The target was the putative CRISPR system CASCADE complex protein CasB from Anaerococcus.

Target sequence: MNKETNVYKTSKHILTYLENTKKESSTKAILAQLRNSINKDLGENIESLAFIFSMIPEDKLGTGKNLNYYEQTILTTLQLYAIYQQGVDRSVIYRNEDFPYKSLGQSLRSLRNPEDKSANKSVDLRFNSLISSPNYRMLEYRLRQIIKLLKAKSEEQVDFFSLSNDLYAYLLGDVNPIRIKWARDYYWNITR

Starting minibinder sequence: QVLTDEEAARFFDEHGIDEDDFDEDPEAIVRLIRRHFPNFSFADGEDELRDFLLEVLRRRRDRQ

Here is the predicted structure of the unmutated complex.
């Protein structure tokens, strides 16, 4: 069941700030740092981490050598947003008062042509690869690839807040419910 | 094997798991602990494990 968890609320707070300030030079620099932080060690990501640590509630900050699950979820979510928003003047964040939650599977469904199933073979293979990811690192890589495809092929808005909640659940080990939810929403036949 | 307070607390600290996570979904936290510590046992069952984990999280918060 979708809900406003702590990670959902934090991602909403941070992303709302970034979206509202996206034309400012300081925010453009933060978004570029987030994109450049992909596949880099923690010591190479100082600027991105400084921003994230300043925005996360103090009681959620880690004390160890590695990012905790909360910090990692926020980093991944912001990196995906930074990629998706790049070079686009419109808002890319899904917001709806009546239907506040939109799964990644719902957003990715926009890549399918329901009237020509043969045209969907390539995107379906990529989606199936995404949900079959063996670990979080591969999930992140495949998320980046499919979100770039979504950006290139659509003007779809993404619910990054719900996405952050799903990523956190994935890190906690509840992988199969996330896979099933995304697959059900992706393969839903909208002509019914 | 018996899961000690110190082992559970260290795991929770390492991954940033707190009482809020437990309040949001206690079953997820129980499943997470069982996955990470597959050889531990409590003689008493799942309700006692849940109570133990909540107590660990409350003591961790009080130390902070």
């Amino acid at each position: 069941m979708n809900k406003e968890t702590n990670v959902y609320k934090t991602s909403k707070h941070i992303l709302t700030y970034l979206e509202n300030t996206k034309k400012e030079s300081s925010t453009k620099a933060i978004l570029a740092q987030l994109r450049n932080s992909i596949n880099k060690d923690l010591g190479e990501n100082i600027e991105s981490l400084a921003f994230i640590f300043s925005m996360i509630p103090e009681d959620k900050l880690g004390t160890g050598k590695n990012l905790n699950y909360y910090e990692q979820t926020i980093l991944t979510t912001l990196q995906l947003y930074a990629i998706y928003q790049q070079g686009v003047d419109r808002s890319v964040i899904y917001r709806n008062e009546d239907f506040p939650y939109k799964s990644l599977g719902q957003s990715l469904r926009s890549l399918r042509n329901p009237e020509d199933k043969s045209a969907n073979k390539s995107v379906d293979l990529r989606f199936n690869s995404l949900i079959s990811s063996p670990n979080y690192r591969m999930l992140e890589y495949r998320l980046r690839q499919i979100i770039k495809l979504l950006k290139a092929k659509s003007e779809e808005q993404v619910d990054f807040f719900s996405l952050s909640n799903d990523l956190y659940a994935y890190l906690l080990g509840d992988v199969n419910p996330i896979r099933i939810k995304w697959a059900r929403d992706y393969y839903w036949n909208i002509t019914r | 094997q018996v899961l000690t307070d110190e082992e559970a607390a260290r795991f929770f600290d390492e991954h940033g798991i707190d009482e809020d996570d437990f309040d949001e979904d206690p079953e997820a936290i129980v499943r997470l602990i069982r996955r990470h510590f597959p050889n531990f046992s409590f003689a008493d069952g799942e309700d006692e494990l849940r109570d133990f984990l909540l107590e660990v999280l409350r003591r961790r918060r009080d130390r902070q």

All structures were computed rather than measured, and each effect described rests on how a structure prediction model scored the interface.

The first mutant changed binder aspartate 18 to glutamine, at a loop position that formed a salt bridge with target Lys60. Predicted affinity was far lower, and the binder could not be placed reliably. Losing the charge, lengthening the side chain, or both may have been responsible.

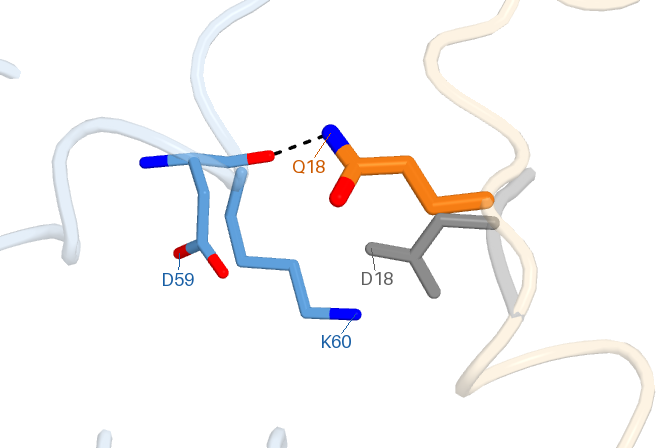
Aspartate 18 to glutamine near target Asp59 and Lys60, with the old side chain gray, the new one orange and target residues blue. Only one of the repeated predictions is pictured each time, with dashes for its possible hydrogen bonds; a bond that most other predictions lack is treated as absent in the text.

The next mutant paired isoleucine 17 to methionine with aspartate 18 to asparagine. In the binder's loop, Ile17 lay against target Leu172, next to the Asp18 salt bridge. The modelled interaction was essentially unchanged, so the starting design was retained. Met17 still met Leu172, while Asn18 rested against target Asp59 and Lys60 and hydrogen bonded to Asp59. The binder shifted, trading hydrogen bonds to target Tyr69 and Tyr168 for others to Thr63 and Asn68. Since neutral asparagine was tolerated here, glutamine's length may have mattered more than its lack of charge.

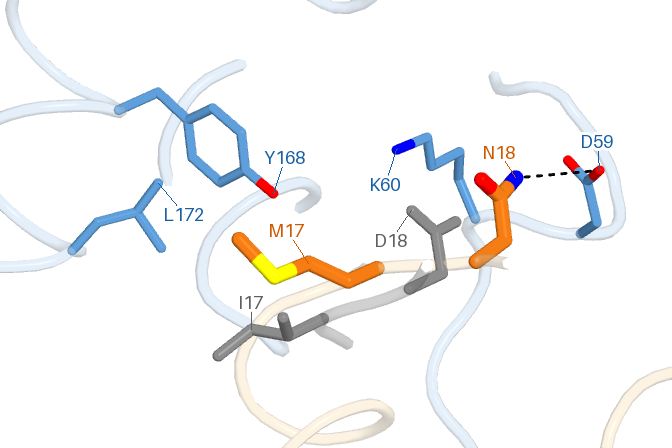
Isoleucine 17 to methionine and aspartate 18 to asparagine, with target Asp59, Lys60, Tyr168 and Leu172.

Histidine 15 to alanine was then combined with aspartate 20 to glutamate. His15, in the binder's first helix, touched target Tyr69 and shared a backbone hydrogen bond with it. Asp20, in the second helix, paired with target Lys60 but sat near the like charge of Asp59. The result was a predicted gain, and this became the best design so far. In a shifted pose, the backbone of Ala15 bonded to target Tyr168, binder Glu14 took over the backbone bond to Tyr69, and Glu20 only grazed target Asn6. A smaller residue at 15 or relief of repulsion at 20 could have helped, but neither was tested alone.

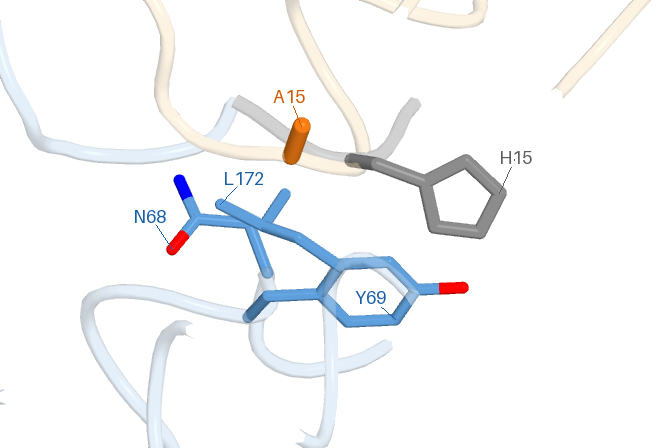
Histidine 15 to alanine, with target Asn68, Tyr69 and Leu172.

Arginine 60 to proline altered a residue in the binder's fourth helix that brushed target Asp59 and Leu61. Predicted affinity stayed about level, and the replacement was not kept. Pro60 had no lasting target contact, although binder Arg63 gained hydrogen bonds to the backbone of target Glu58 and Leu61. Proline usually disrupts helices, so this one probably contributed little to the interface.

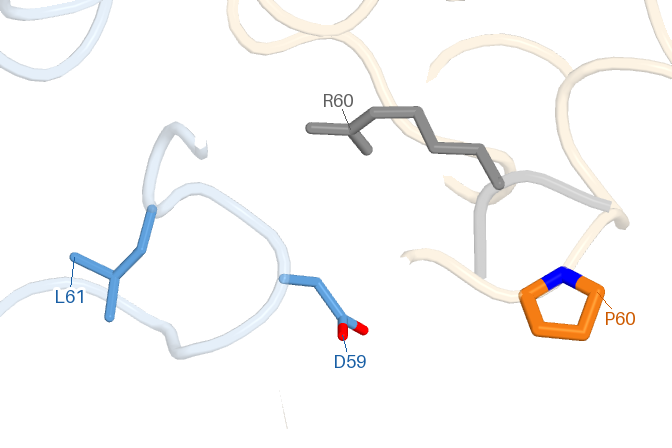
Arginine 60 to proline, with target Asp59 and Leu61.

Another mutant carried glycine 16 to serine, glutamate 20 to lysine and arginine 60 to glutamine. The backbone of Gly16, in the binder's loop, hydrogen bonded to target Lys60 and Tyr168, while binder Glu20 and Arg60 made only glancing contacts. It was far inferior by the score and yielded no dependable complex. Serine may have crowded the loop, or lysine may have been repelled by nearby target lysines.

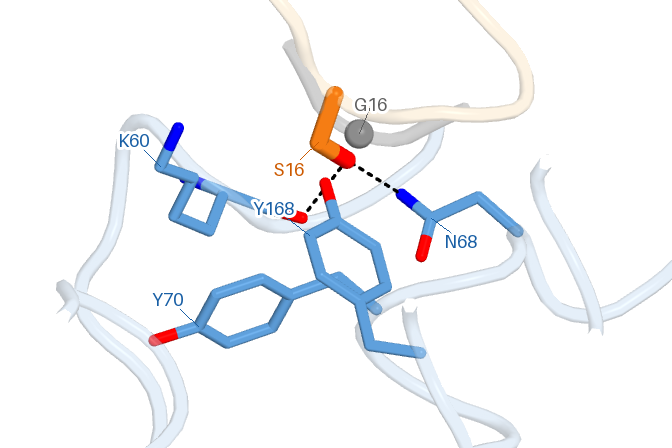
Glycine 16 to serine, with target Lys60, Asn68, Tyr70 and Tyr168.

Glycine 16 to asparagine was tried alone, at the same loop position bonded to target Lys60 and Tyr168. The modelled interaction got much weaker, with no settled placement. This isolated position 16 as sensitive. Glycine fits tight spaces and adopts unusual backbone angles, either of which those hydrogen bonds may have required.

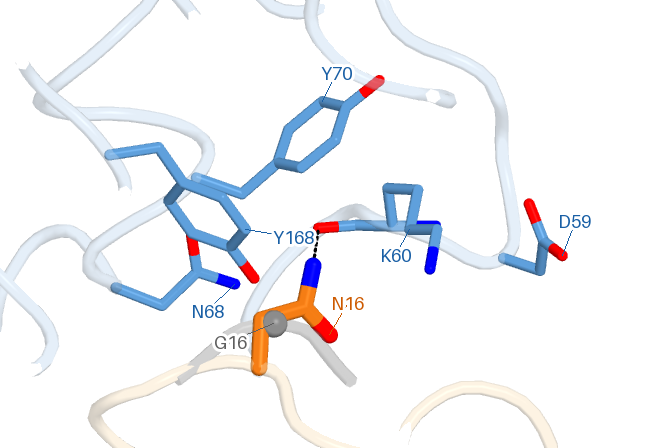
Glycine 16 to asparagine, with target Asp59, Lys60, Asn68, Tyr70 and Tyr168.

Isoleucine 17 to phenylalanine came with leucine 32 to phenylalanine. Ile17 now lightly touched target Lys60 and Tyr168, and Leu32, in the binder's third helix, leaned on target Leu172. A large predicted loss followed, and the binder's position was uncertain. One or both aromatic rings may have been too bulky for this patch.

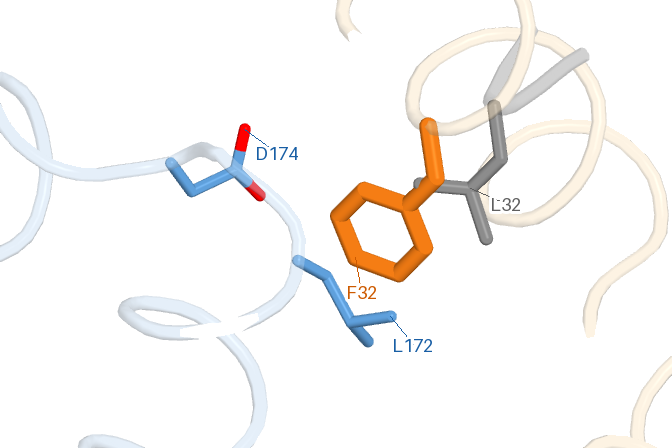
Leucine 32 to phenylalanine, with target Leu172 and Asp174.

The following mutant had glutamate 14 to glutamine, alanine 15 to proline and aspartate 18 to threonine. The backbones of binder Glu14 and Ala15 bonded to target Tyr69 and Tyr168, respectively, and Asp18 lay against target Asp59 and Lys60, pairing with the lysine. The combination was computed to be strongly unfavorable, with no trustworthy arrangement. Proline could have distorted the helix end, and threonine could not form the salt bridge, but their effects were not separated.

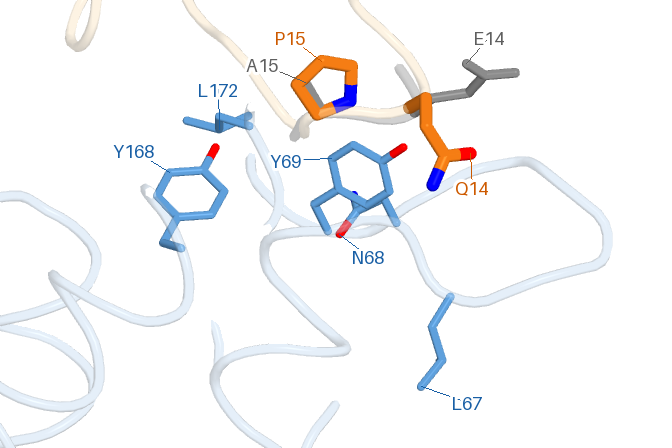
Alanine 15 to proline and glutamate 14 to glutamine, with target Asn68, Tyr69, Tyr168 and Leu172.

Next came glutamate 24 to aspartate, alanine 28 to isoleucine and leucine 32 to alanine. Neither Glu24, in the binder's second helix, nor Ala28, in its third, held a steady contact, while Leu32 touched target Leu172. Predicted affinity was much higher, making this the best design so far. Asp24 formed a salt bridge with target Lys3, Ile28 settled against target Ala169, Leu172 and Asp174, and Ala32 still reached Leu172. Binder Ile17 also regained Leu172 and Glu20 bonded to target Asn6, though hydrogen bonds to target Thr63 were lost. Moving bulk from position 32 to 28, one helical turn away, plausibly fitted the nonpolar surface better, but the credit belonged to the replacements as a group.

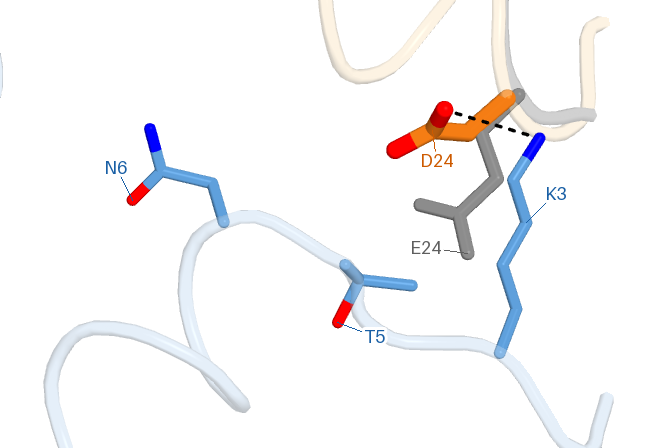
Glutamate 24 to aspartate, with target Lys3, Thr5 and Asn6 and the old binder laid onto the new pose.

Aspartate 18 to glutamate, glutamate 20 to methionine and aspartate 24 to glutamate were made together. These binder residues formed salt bridges with target Lys60, Lys9 and Lys3, respectively, and Glu20 also bonded to Asn6. The mutant scored as far inferior. Glu18 and Glu24 only skimmed the target, Met20 had no stable contact, and binder Ile17 and Ile28 came off Leu172. Binder Asp25 picked up Lys3, evidently without compensating. The longer acids kept their charge but lost their salt bridges, suggesting that reach mattered too.

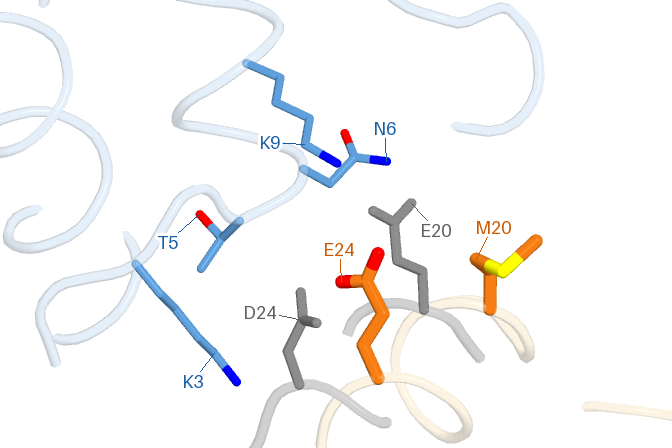
Aspartate 24 to glutamate and glutamate 20 to methionine, with target Lys3, Thr5, Asn6 and Lys9.

Glycine 16 to tryptophan revisited the binder residue whose backbone bonded to target Lys60 and Tyr168. Predicted affinity fell sharply, and no reliable complex emerged. As with asparagine, the loop probably could not hold its fit with a side chain there.

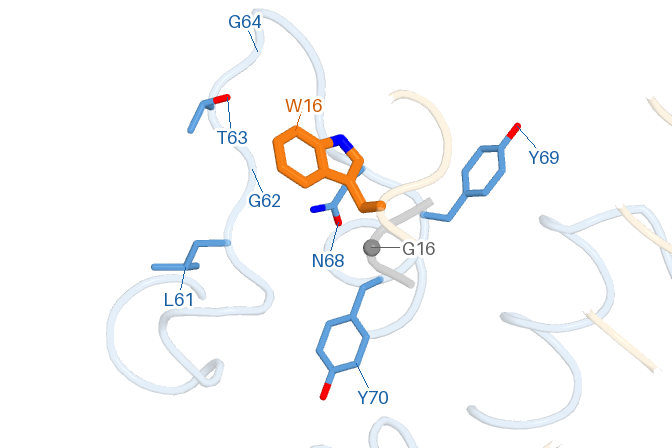
Glycine 16 to tryptophan, with target Leu61 to Gly64 and Asn68 to Tyr70.

A further mutant combined glutamate 14 to valine, alanine 15 to leucine and glutamine 64 to phenylalanine. Binder Glu14 and Ala15 made the backbone bonds to target Tyr69 and Tyr168, Ala15 also touched Tyr69, and the terminal Gln64 grazed target Asp59. The modelled interaction became far weaker, leaving the placement unresolved. Leucine may have crowded Tyr69, or valine, a poor helix former, may have disturbed the backbone.

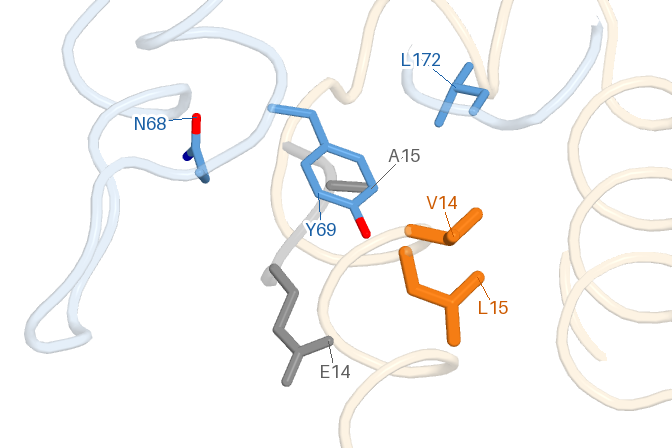
Alanine 15 to leucine and glutamate 14 to valine, laid onto the earlier design's pose, with target Asn68, Tyr69 and Leu172.

Aspartate 25 to methionine changed a binder residue between the second and third helices that had only faint contact with target Met1. It was computed to be favorable and was carried forward in the best design so far. Met25 nestled against target Met1 and Tyr168, and binder Asp24 gained contact with target Thr5, although Ile28 lost Ala169. A flexible, nonpolar side chain likely covered this surface better than a short, charged one.

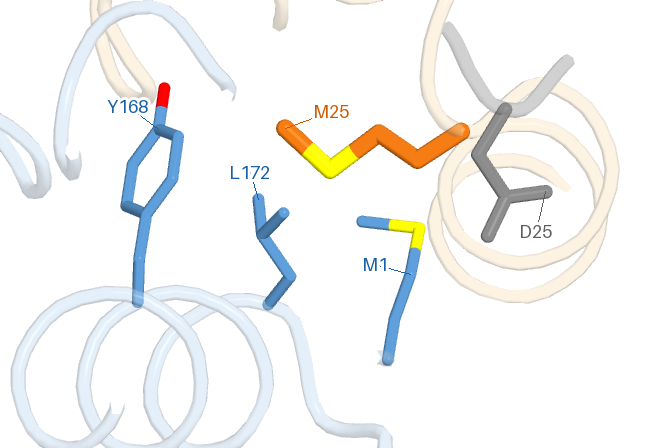
Aspartate 25 to methionine, with target Met1, Tyr168 and Leu172.

Isoleucine 17 to aspartate, glutamate 20 to serine and arginine 35 to threonine followed. Binder Ile17 touched target Leu172, and Glu20 engaged target Asn6 and Lys9. Arg35, in the third helix, bonded to the backbone of target Leu172 and Gly173 and paired with Asp174. The predicted loss was large, and the binder found no convincing position. A charge beside Leu172 and side chains too short for the former polar contacts could each have contributed.

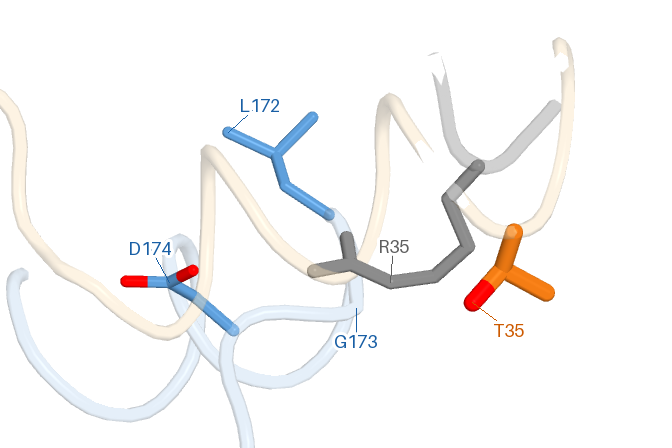
Arginine 35 to threonine, laid onto the earlier design's pose, with target Leu172, Gly173 and Asp174.

Aspartate 13 to glutamate lengthened a residue in the binder's first helix that just reached target Asn68. The modelled interaction held roughly steady, and Asp13 was retained. Glu13 touched and hydrogen bonded to target Thr63, but this added contact brought no clear benefit, for reasons the contacts did not reveal.

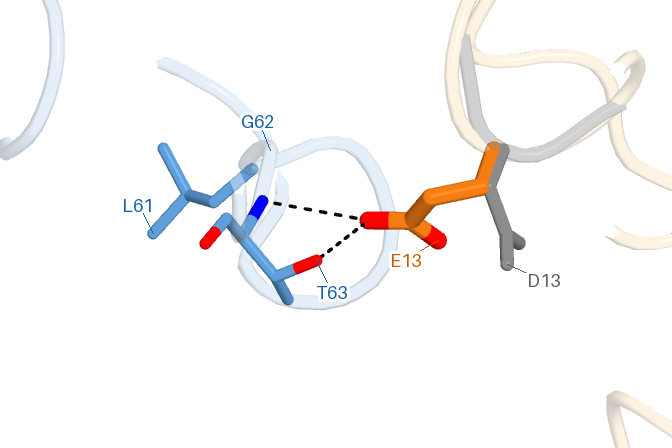
Aspartate 13 to glutamate, with target Leu61, Gly62 and Thr63.

Glycine 16 to valine was joined by aspartate 18 to lysine and glutamate 20 to aspartate. Binder Gly16 bonded to target Lys60 and Tyr168, Asp18 paired with Lys60, and Glu20 reached Asn6 and Lys9. Predicted affinity was far lower, with no well-defined complex. Losing the glycine may have sufficed, though Lys18 would also have brought a like charge toward target Lys60.

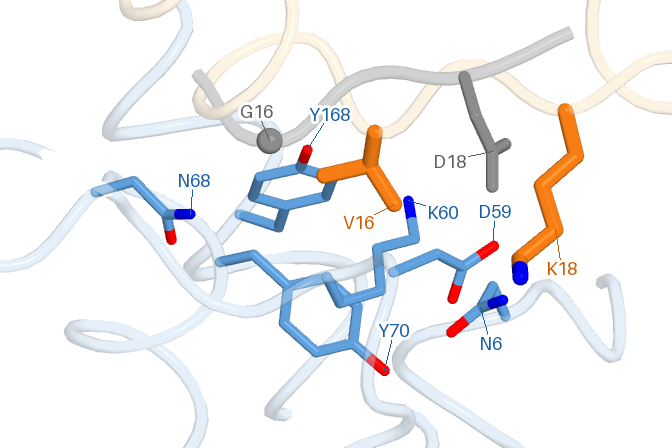
Glycine 16 to valine and aspartate 18 to lysine, laid onto the earlier design's pose, with target Asp59, Lys60, Tyr70 and Tyr168.

The best design overall carried histidine 15 to alanine, aspartate 20 to glutamate, glutamate 24 to aspartate, aspartate 25 to methionine, alanine 28 to isoleucine and leucine 32 to alanine. It was far superior to the start by the score, and its interface was predicted with confidence.

Final sequence: QVLTDEEAARFFDEAGIDEEDFDDMPEIIVRAIRRHFPNFSFADGEDELRDFLLEVLRRRRDRQ

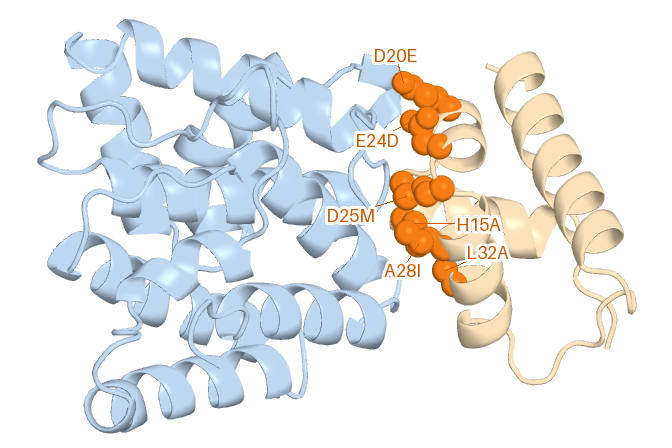
The whole final complex, with the target pale blue, the binder pale orange and side chains that differ from the start as orange spheres.

Against this target, the predictions favored a close backbone fit of binder residues 14 to 16 with target Tyr69, Tyr70, Tyr168 and Lys60, with a small alanine at 15 and glycine at 16. They favored nonpolar binder side chains beside it: Ile17, Ile28 and a small Ala32 around target Leu172, and Met25 against target Met1 and Tyr168. Complementary charges completed the interface, with binder Asp18 and Asp21 at target Lys60, Glu20 at Lys9, Asp24 at Lys3, and Arg31 and Arg35 at Asp174.

The clearest things to avoid were replacing binder Gly16 and putting glutamine at 18. On weaker evidence, from combined replacements, the predictions also disfavored proline or leucine at 15, aromatic bulk at 17 and 32, a charge at 17, longer acids at 18 and 24, and loss of the charged contacts at 20 and 35.